User: The target is human T cell receptor alpha variable 36/delta variable 7: EDKVVQSPLSLVVHEGDTVTLNCSYEVTNFRSLLWYKQEKKAPTFLFMLTSSGIEKKSGRLSSILDKKELFSILNITATQTGDSAIYLCAVE

The starting nanobody, numbered sequentially along its chain, is: QLQLVESGGGLVQAGGSLRLSCTASGSSYLMGWFRQGPGKEREFVAYIQVGDGSTYYADSVKGRFTISRDNAKNTLYLQMNSLKSEDTAVYYCAAIRLGYVNRLVWGKGTRVTVSS

Structure prediction before any mutation:
């Protein structure tokens, strides 16, 4: 049975903090992982990762995938109130 | 089950234009385009939010490419203008299918070749 577990489920931080979000997965025939931000009904694309060890960056956000330990990390630095959202991962 | 079918690829001269289409067999979140150039990993090109129609582009294509969606036909478009040799790639349509595990779903791809 395929599983994806995200942690933490919720987090309250001070502006300026660095936040680390985790997506752990156990899926058959894994190929890629997508991070997105859920705002109201319309998700916003963040990162698509296919290779271990390669850090992707976009502004204050960064992400890395570990295919050996089966997880991905999403980092948000210098957090702002506009970063308050639900962050989700989707797997291929 | 969500299926994505791309079309519209082909050979085009640098500076030219091409319009890609992707038809989805169902409703989905996050319709977008990715591409994979020779010897490269698949990279983000553009996406459009299904709900409010907001668009986002990779820096390398901003001002040259336009993504749009026809909700009635469940079809995603990518208008590519001012094409460069660096745009040569297989272009893939992508979507998220929601479920117990959210799934990233790809189309088969359509090849674009930009000649000098």
């Amino acid at each position: 049975e395929d599983k994806v577990v995200q942690s933490p489920l919720s987090l309250v931080v001070h502006e300026g903090d660095t936040v680390t979000l985790n997506c752990s997965y156990e899926v058959t025939n894994f190929r890629s992982l997508l991070w997105y931000k859920q705002e109201k009904k319309a998700p916003t694309f963040l990162f698509m990762l296919t290779s271990s060890g390669i850090e992707k960056k976009s502004g204050r956000l960064s992400s890395i995938l570990d295919k050996k330990e089966l997880f991905s990390i999403l980092n948000i630095t210098a957090t702002q109130t506009g970063d308050s959202a639900i962050y989700l991962c989707a797997v291929e | 089950q969500l299926q994505l079918v791309e079309s519209g690829g082909g050979l085009v001269q640098a500076g030219g234009s091409l319009r890609l289409s992707c038809t989805a067999s169902g409703s989905s979140y996050l319709m977008g385009w990715f591409r994979q150039g020779p010897g490269k990993e698949r990279e983000f090109v553009a996406y459009i939010q299904v709900g409010d129609g907001s668009t986002y582009y990779a820096d390398s294509v901003k001002g040259r490419f336009t993504i749009s969606r026809d909700n009635a036909k469940n079809t995603l478009y990518l208008q590519m203008n001012s094409l460069k040799s660096e745009d040569t790639a297989v272009y893939y349509c992508a979507a998220i299918r929601l479920g117990y595990v959210n799934r990233l779903v790809w189309g088969k791809g359509t090849r674009v070749t930009v000649s000098s």

Advisor: All structures and mutation effects discussed here are computed predictions, not measurements.

User: What does p.Leu30Tyr/p.Gln49Asp/p.Asn102Ile do to the nanobody?

Advisor: This candidate underperforms the start in silico. Neither has a reliable placement on the target, so contacts cannot explain why.

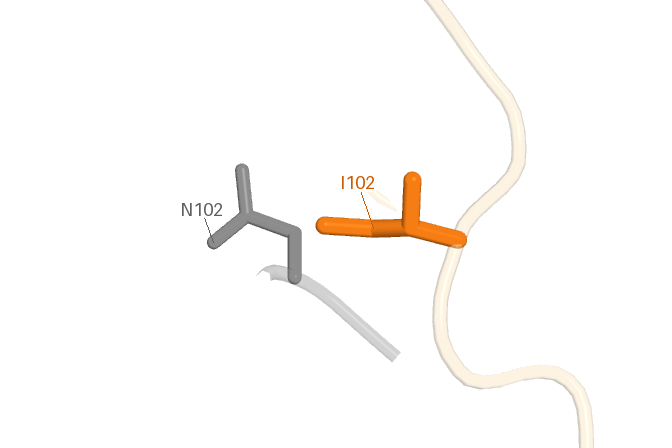
The p.Asn102Ile site, with the old binder overlaid on the new pose, shows the old side chain gray and the new orange, with no target residue (otherwise blue) in range. The close-ups each come from a single predicted structure, whose polar contacts are dashed; the text counts only contacts that most of the models share.

User: And p.Gln49Tyr/p.Asn102Asp?

Advisor: It also underperforms, again with no dependable interface to interpret. The start remains the running best.

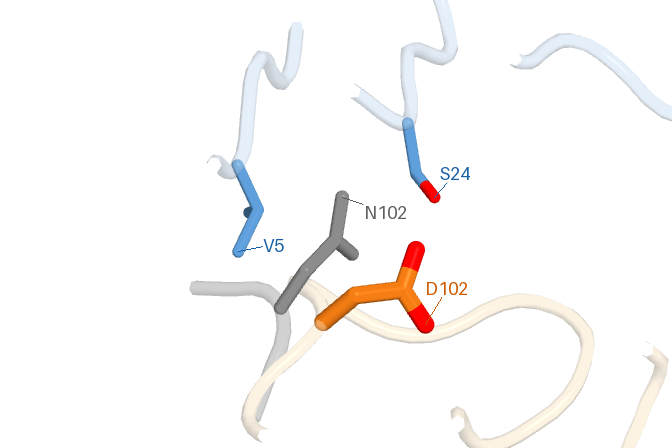
An overlay on the new pose shows p.Asn102Asp with target Val5 and Ser24.

User: What about p.Tyr47Met/p.Gln49Asp/p.Asp52Ser?

Advisor: In silico it outperforms the start and becomes the running best. A defined interface appears: binder Met47 lies against target Pro43, Thr44 and Phe45, binder Asp49 touches that proline, and binder Ser52 hydrogen-bonds to the backbone of target Lys41. Flexible methionine may fit better than tyrosine, but the three mutations share the credit.

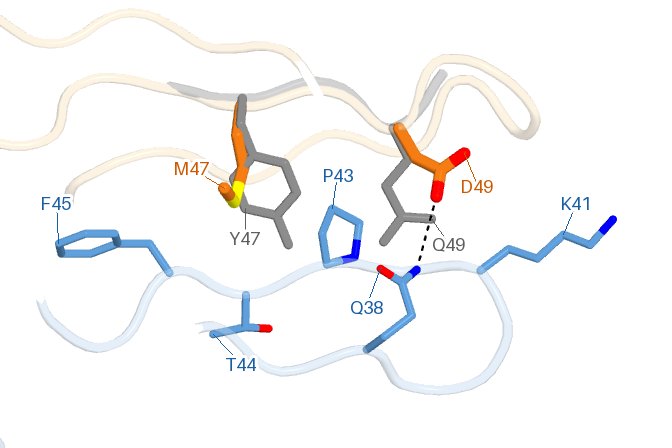
An overlay on the new pose shows p.Tyr47Met/p.Gln49Asp with target Gln38, Lys41 and Pro43 to Phe45.

User: How does p.Ser52Glu fare?

Advisor: It underperforms the running best. Serine reaches the backbone of target Lys41, whereas with glutamate the docking becomes uncertain. A longer, charged side chain probably suits that close approach poorly.

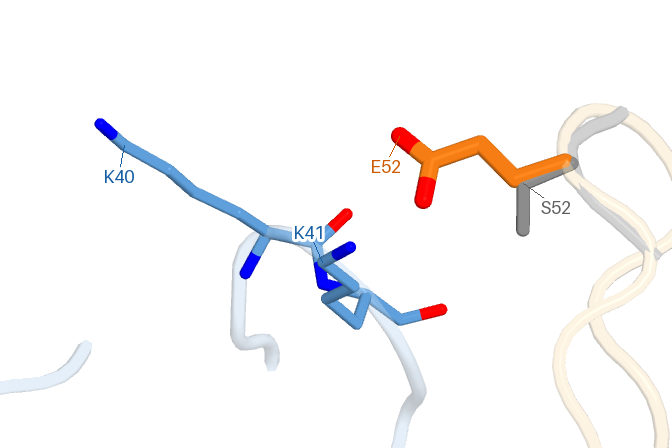
Mutation p.Ser52Glu appears beside target Lys40 and Lys41.

User: And p.Ser52Trp/p.Ser54Phe?

Advisor: This pair underperforms in silico. Both serines hydrogen-bond to the backbone of target Lys41, and their replacement leaves no trustworthy pose. Lost hydroxyls or added bulk could be responsible.

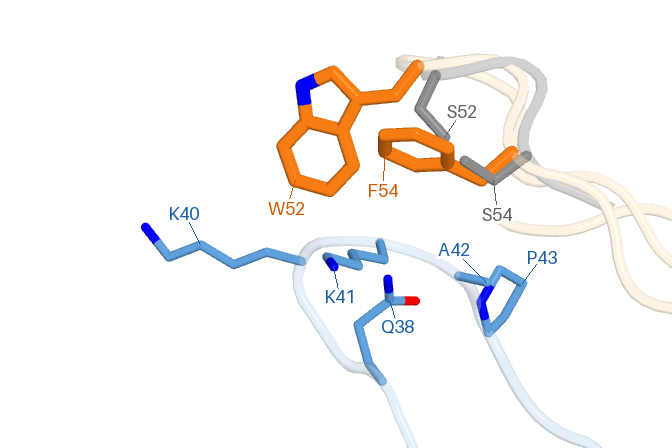
Mutations p.Ser52Trp/p.Ser54Phe appear with target Gln38 and Lys40 to Pro43.

User: What happens with p.Met47Tyr/p.Ser52Asp?

Advisor: It underperforms by a wide margin. Without methionine on target Pro43 to Phe45 and serine at target Lys41, the placement is unresolved. Only Asp49 now differs from the start, so it is insufficient alone.

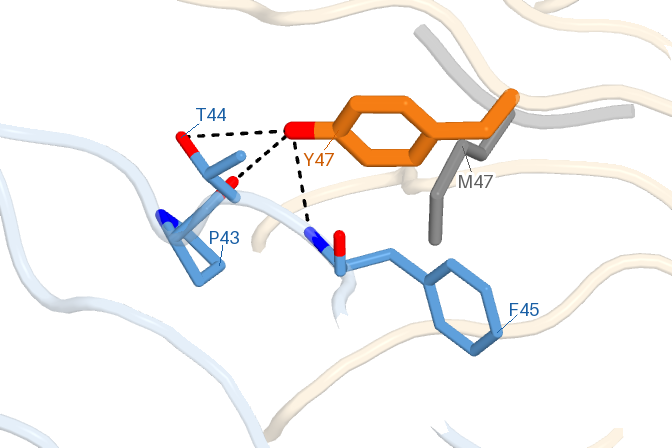
An overlay on the new pose shows p.Met47Tyr with target Pro43, Thr44 and Phe45.

User: What about p.Asn102Pro?

Advisor: It slightly outperforms the running best in silico and is carried forward. Proline keeps the contact with target Ala90 and the backbone hydrogen bond with target Val91, while also touching target Val4. That extra nonpolar contact may explain the small gain.

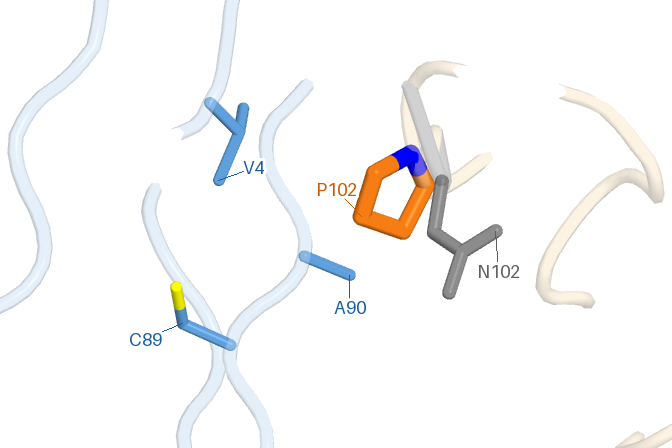
Mutation p.Asn102Pro is drawn with target Val4, Cys89 and Ala90.

User: And p.Ser28Thr/p.Pro102Asn?

Advisor: The result is essentially a tie, so the running best keeps Pro102. Binder position 28 makes no lasting contact either way. Asparagine retains the backbone bond but loses the packing on target Val4 and Ala90, while contacts elsewhere come and go, perhaps balancing out.

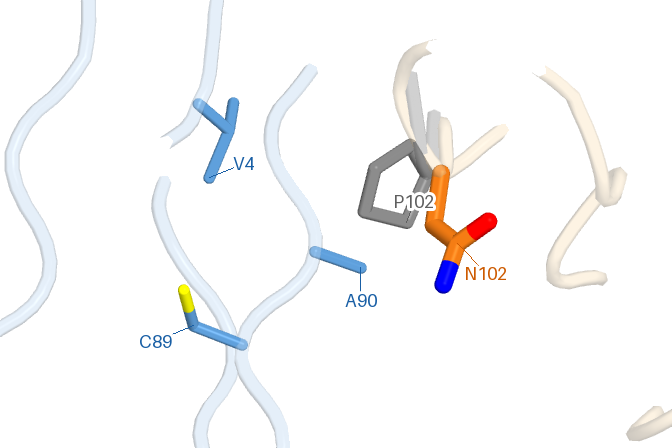
Mutation p.Pro102Asn is drawn with target Val4, Cys89 and Ala90.

User: How does p.Asp49Ser compare?

Advisor: It underperforms in silico. Serine still touches target Pro43 but loses the hydrogen bond that aspartate makes to target Gln38 in the running best, plausibly because it is shorter. Binder Tyr29 picks up a bond to that glutamine, but binder Met47 and Ser54 lose contacts.

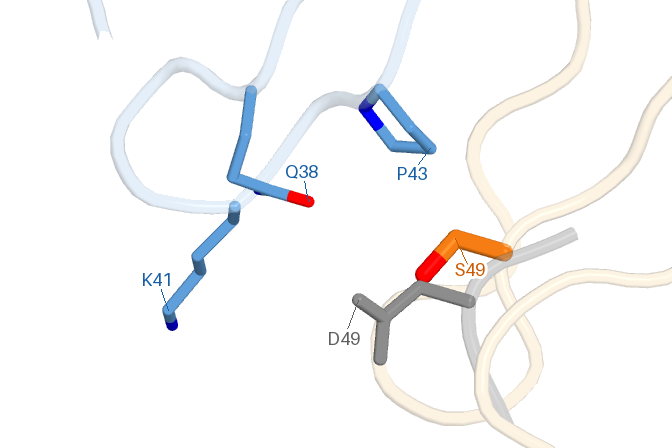
Target Gln38, Lys41 and Pro43 accompany p.Asp49Ser.

User: What of p.Leu30Tyr/p.Met47Tyr/p.Ser52Asp?

Advisor: This candidate underperforms heavily, with no reliable docking. Binder Leu30 normally rests on target Tyr36 and Pro43, sharing the proline with binder Met47. Two tyrosines might crowd that patch, though losing Ser52 could also matter.

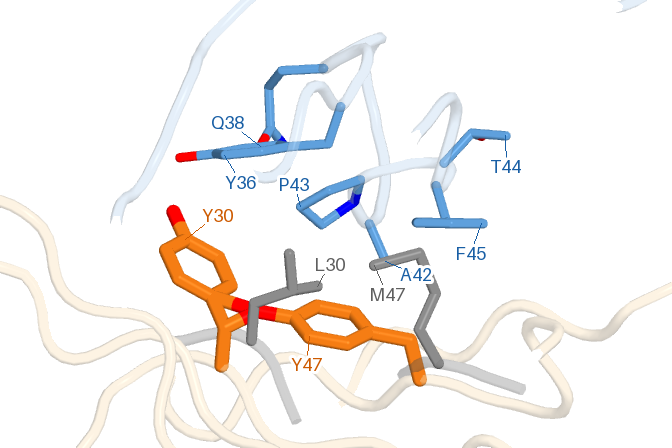
Mutations p.Leu30Tyr/p.Met47Tyr appear with target Tyr36, Gln38 and Ala42 to Phase-neighbouring Phe45.

User: And p.Ile96Leu/p.Pro102Phe?

Advisor: In silico it greatly underperforms. Binder Ile96 contacts target Tyr36 and Ala90, and binder Pro102 shares that alanine. After mutation the pose is uncertain, suggesting that altered branching, a large ring or both fit poorly there.

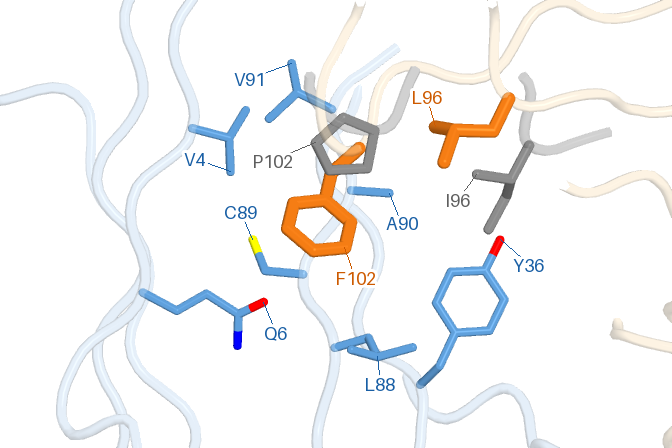
Mutations p.Ile96Leu/p.Pro102Phe appear with target Val4, Tyr36 and Leu88 to Val91.

User: What does p.Tyr29Asp/p.Leu30Tyr/p.Pro102Ala do?

Advisor: It underperforms sharply and has no settled placement. It replaces a tyrosine hydrogen-bonded to target Tyr36, a leucine on target Tyr36 and Pro43, and a proline on target Val4 and Ala90, so the cause cannot be singled out.

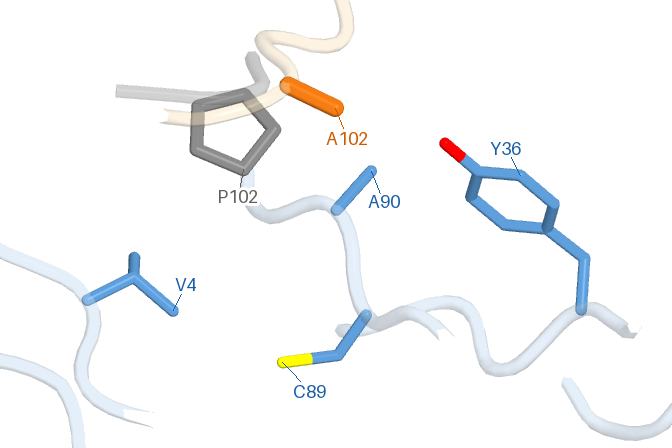
Mutation p.Pro102Ala is shown with target Val4, Tyr36, Cys89 and Ala90.

User: How about p.Leu30Phe/p.Met47Tyr/p.Pro102Asp?

Advisor: This one underperforms by a large margin, leaving the interface undefined. All three original residues make nonpolar contacts. Rings may crowd target Pro43, and a charge near target Val4 and Ala90 may be costly to bury.

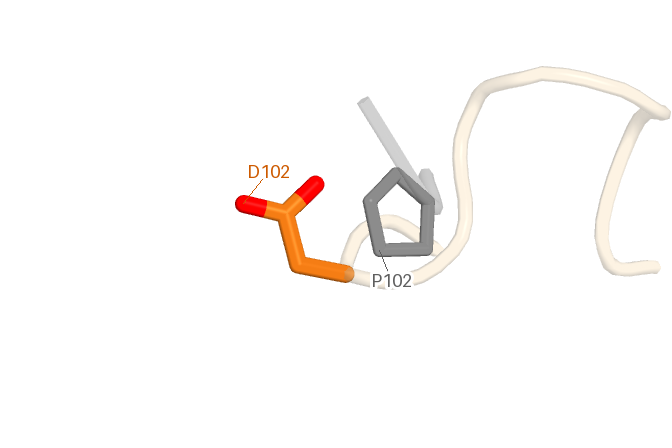
An overlay on the new pose shows p.Pro102Asp, with no target residue near enough to draw.

User: And p.Tyr29Val/p.Leu30Trp/p.Asp49Gln?

Advisor: It underperforms in silico. The original residues hydrogen-bond to target Tyr36 and Gln38 and cover target Pro43, while their replacements yield no credible pose. Tryptophan's bulk is one possible cause among several.

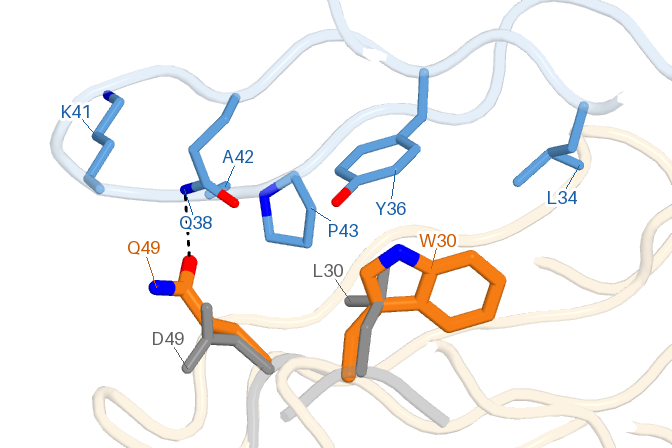
Mutations p.Leu30Trp/p.Asp49Gln appear with target Leu34, Tyr36, Gln38 and Lys41 to Pro43.

User: What happens with p.Tyr29Asp/p.Pro102Asn?

Advisor: It outperforms the running best by a wide margin in silico and takes its place. Binder Asp29 gives up tyrosine's bond to target Tyr36 and has no persistent contact. Binder Asn102 loses target Val4, keeps Ala90 and Val91, and adds a hydrogen bond to the backbone of target Cys89. Binder Phe34, Leu98 and Arg103 gain contacts with target Leu34, Leu88 and Asp2, respectively.

Only Asp29 distinguishes this candidate from the earlier running best with Met47 and Asn102, so it matters in this setting. It may act indirectly, letting the surrounding residues settle closer.

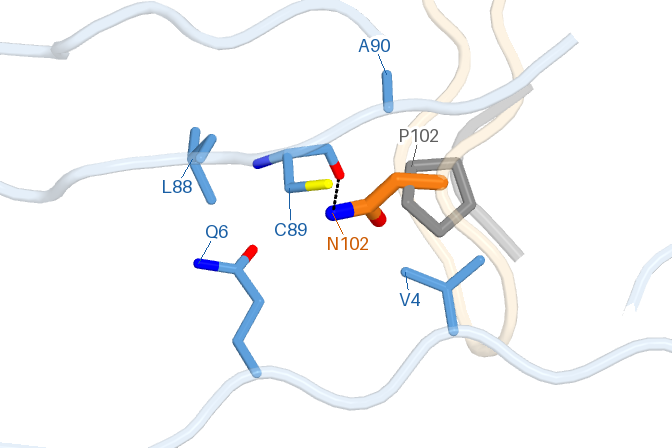
Mutation p.Pro102Asn is shown with target Val4, Gln6 and Leu88 to Ala90.

User: What about p.Ser54Tyr/p.Leu104Val?

Advisor: It underperforms slightly. Binder Tyr54 touches target Lys41 and Ala42 but lacks serine's hydrogen bond to the backbone, and the shorter Val104 no longer reaches target Glu92. Binder Trp106 also loses its bond to target Ser32. Any of these losses could contribute.

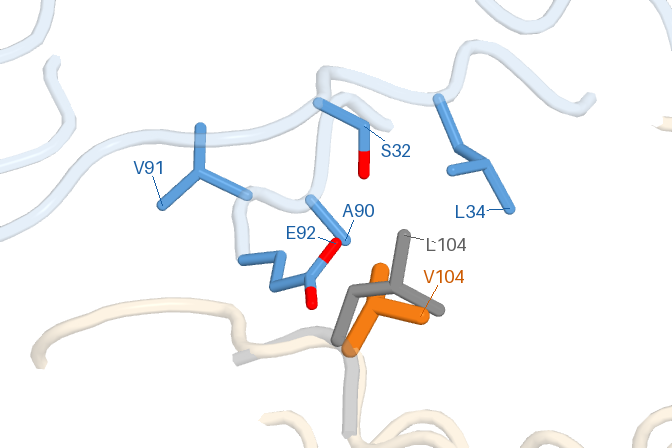
Target Ser32, Leu34 and Ala90 to Glu92 accompany p.Leu104Val.

User: And p.Asn102Leu?

Advisor: This single mutation greatly underperforms in silico, and the docking becomes unreliable. Leucine is close to asparagine in size, but its side chain cannot hydrogen-bond to the backbone of target Cys89. Proline's earlier tolerance suggests that shape matters here too.

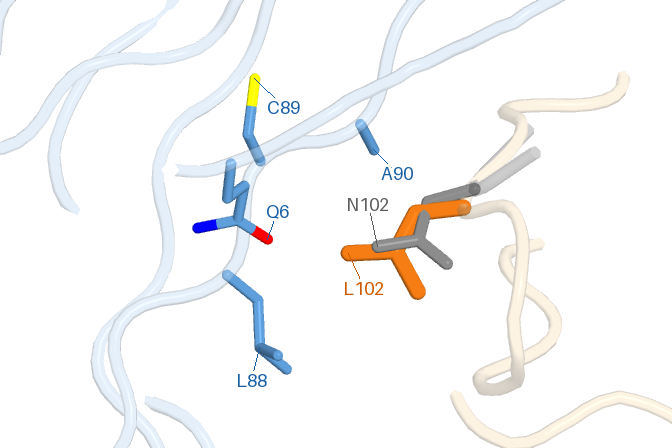
Mutation p.Asn102Leu appears with target Gln6 and Leu88 to Ala90.

User: How does p.Ser28Thr/p.Leu30Tyr/p.Asn102Ile fare?

Advisor: It underperforms heavily, although the pose stays defined. Binder Ile102 touches target Leu88 and Ala90 but loses the bond to target Cys89. Binder Tyr30 trades packing on target Tyr36 for a hydrogen bond to target Gln38, while Thr28 makes no stable contact. Binder Phe34 loses target Leu34 and Met48, suggesting an unfavorable shift across the interface.

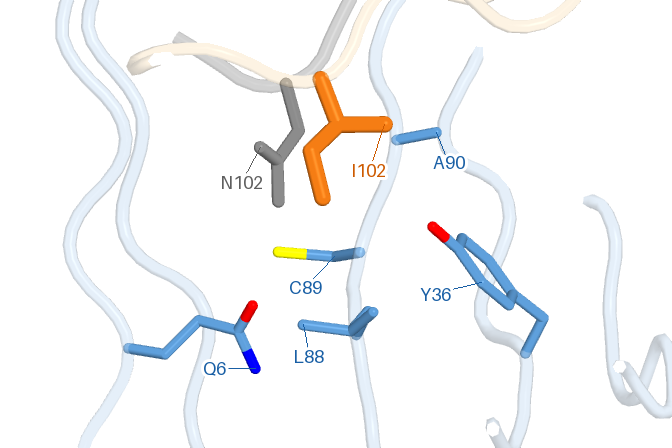
Mutation p.Asn102Ile appears with target Gln6, Tyr36 and Leu88 to Ala90.

User: Which design is best overall?

Advisor: The one carrying p.Tyr29Asp/p.Tyr47Met/p.Gln49Asp/p.Asp52Ser, which far outperforms the start in silico and has a confidently predicted interface: QLQLVESGGGLVQAGGSLRLSCTASGSSDLMGWFRQGPGKEREFVAMIDVGSGSTYYADSVKGRFTISRDNAKNTLYLQMNSLKSEDTAVYYCAAIRLGYVNRLVWGKGTRVTVSS

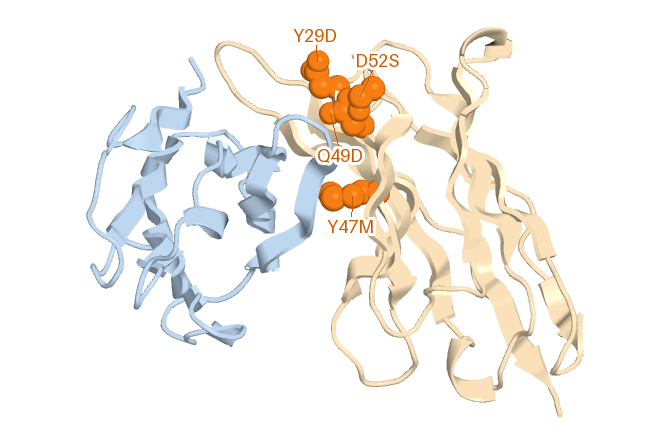
The whole complex shows the target in pale blue and the binder in pale orange, with side chains differing from the start as orange spheres.

User: What does this target want from a binder?

Advisor: The predictions favor nonpolar coverage of two patches. Around target Pro43 to Phe45, the binder uses aliphatic Leu30 and Met47 alongside aromatic Phe34, Phe44 and Tyr56. Along target Leu88 to Glu92, it uses Ile96, Leu98, Leu104 and Trp106, with backbone hydrogen bonds from binder positions 102 and 104 to target Val91.

They also favor compact polar side chains: binder Asp49 for target Gln38, and binder Ser54 and Asn102 for the backbones of target Lys41 and Cys89. Binder Glu41 and Arg103 add salt bridges to target Lys56 and Asp2. Aspartate at binder position 29 and serine at 52 are preferred, although neither holds a steady contact in the final model.

The predictions argue against Ser49, Glu52 and Leu102 in the binder, each unfavorable on its own. Aromatic rings at binder positions 30, 47 and 54 also look best avoided, though that evidence comes only from combined mutations.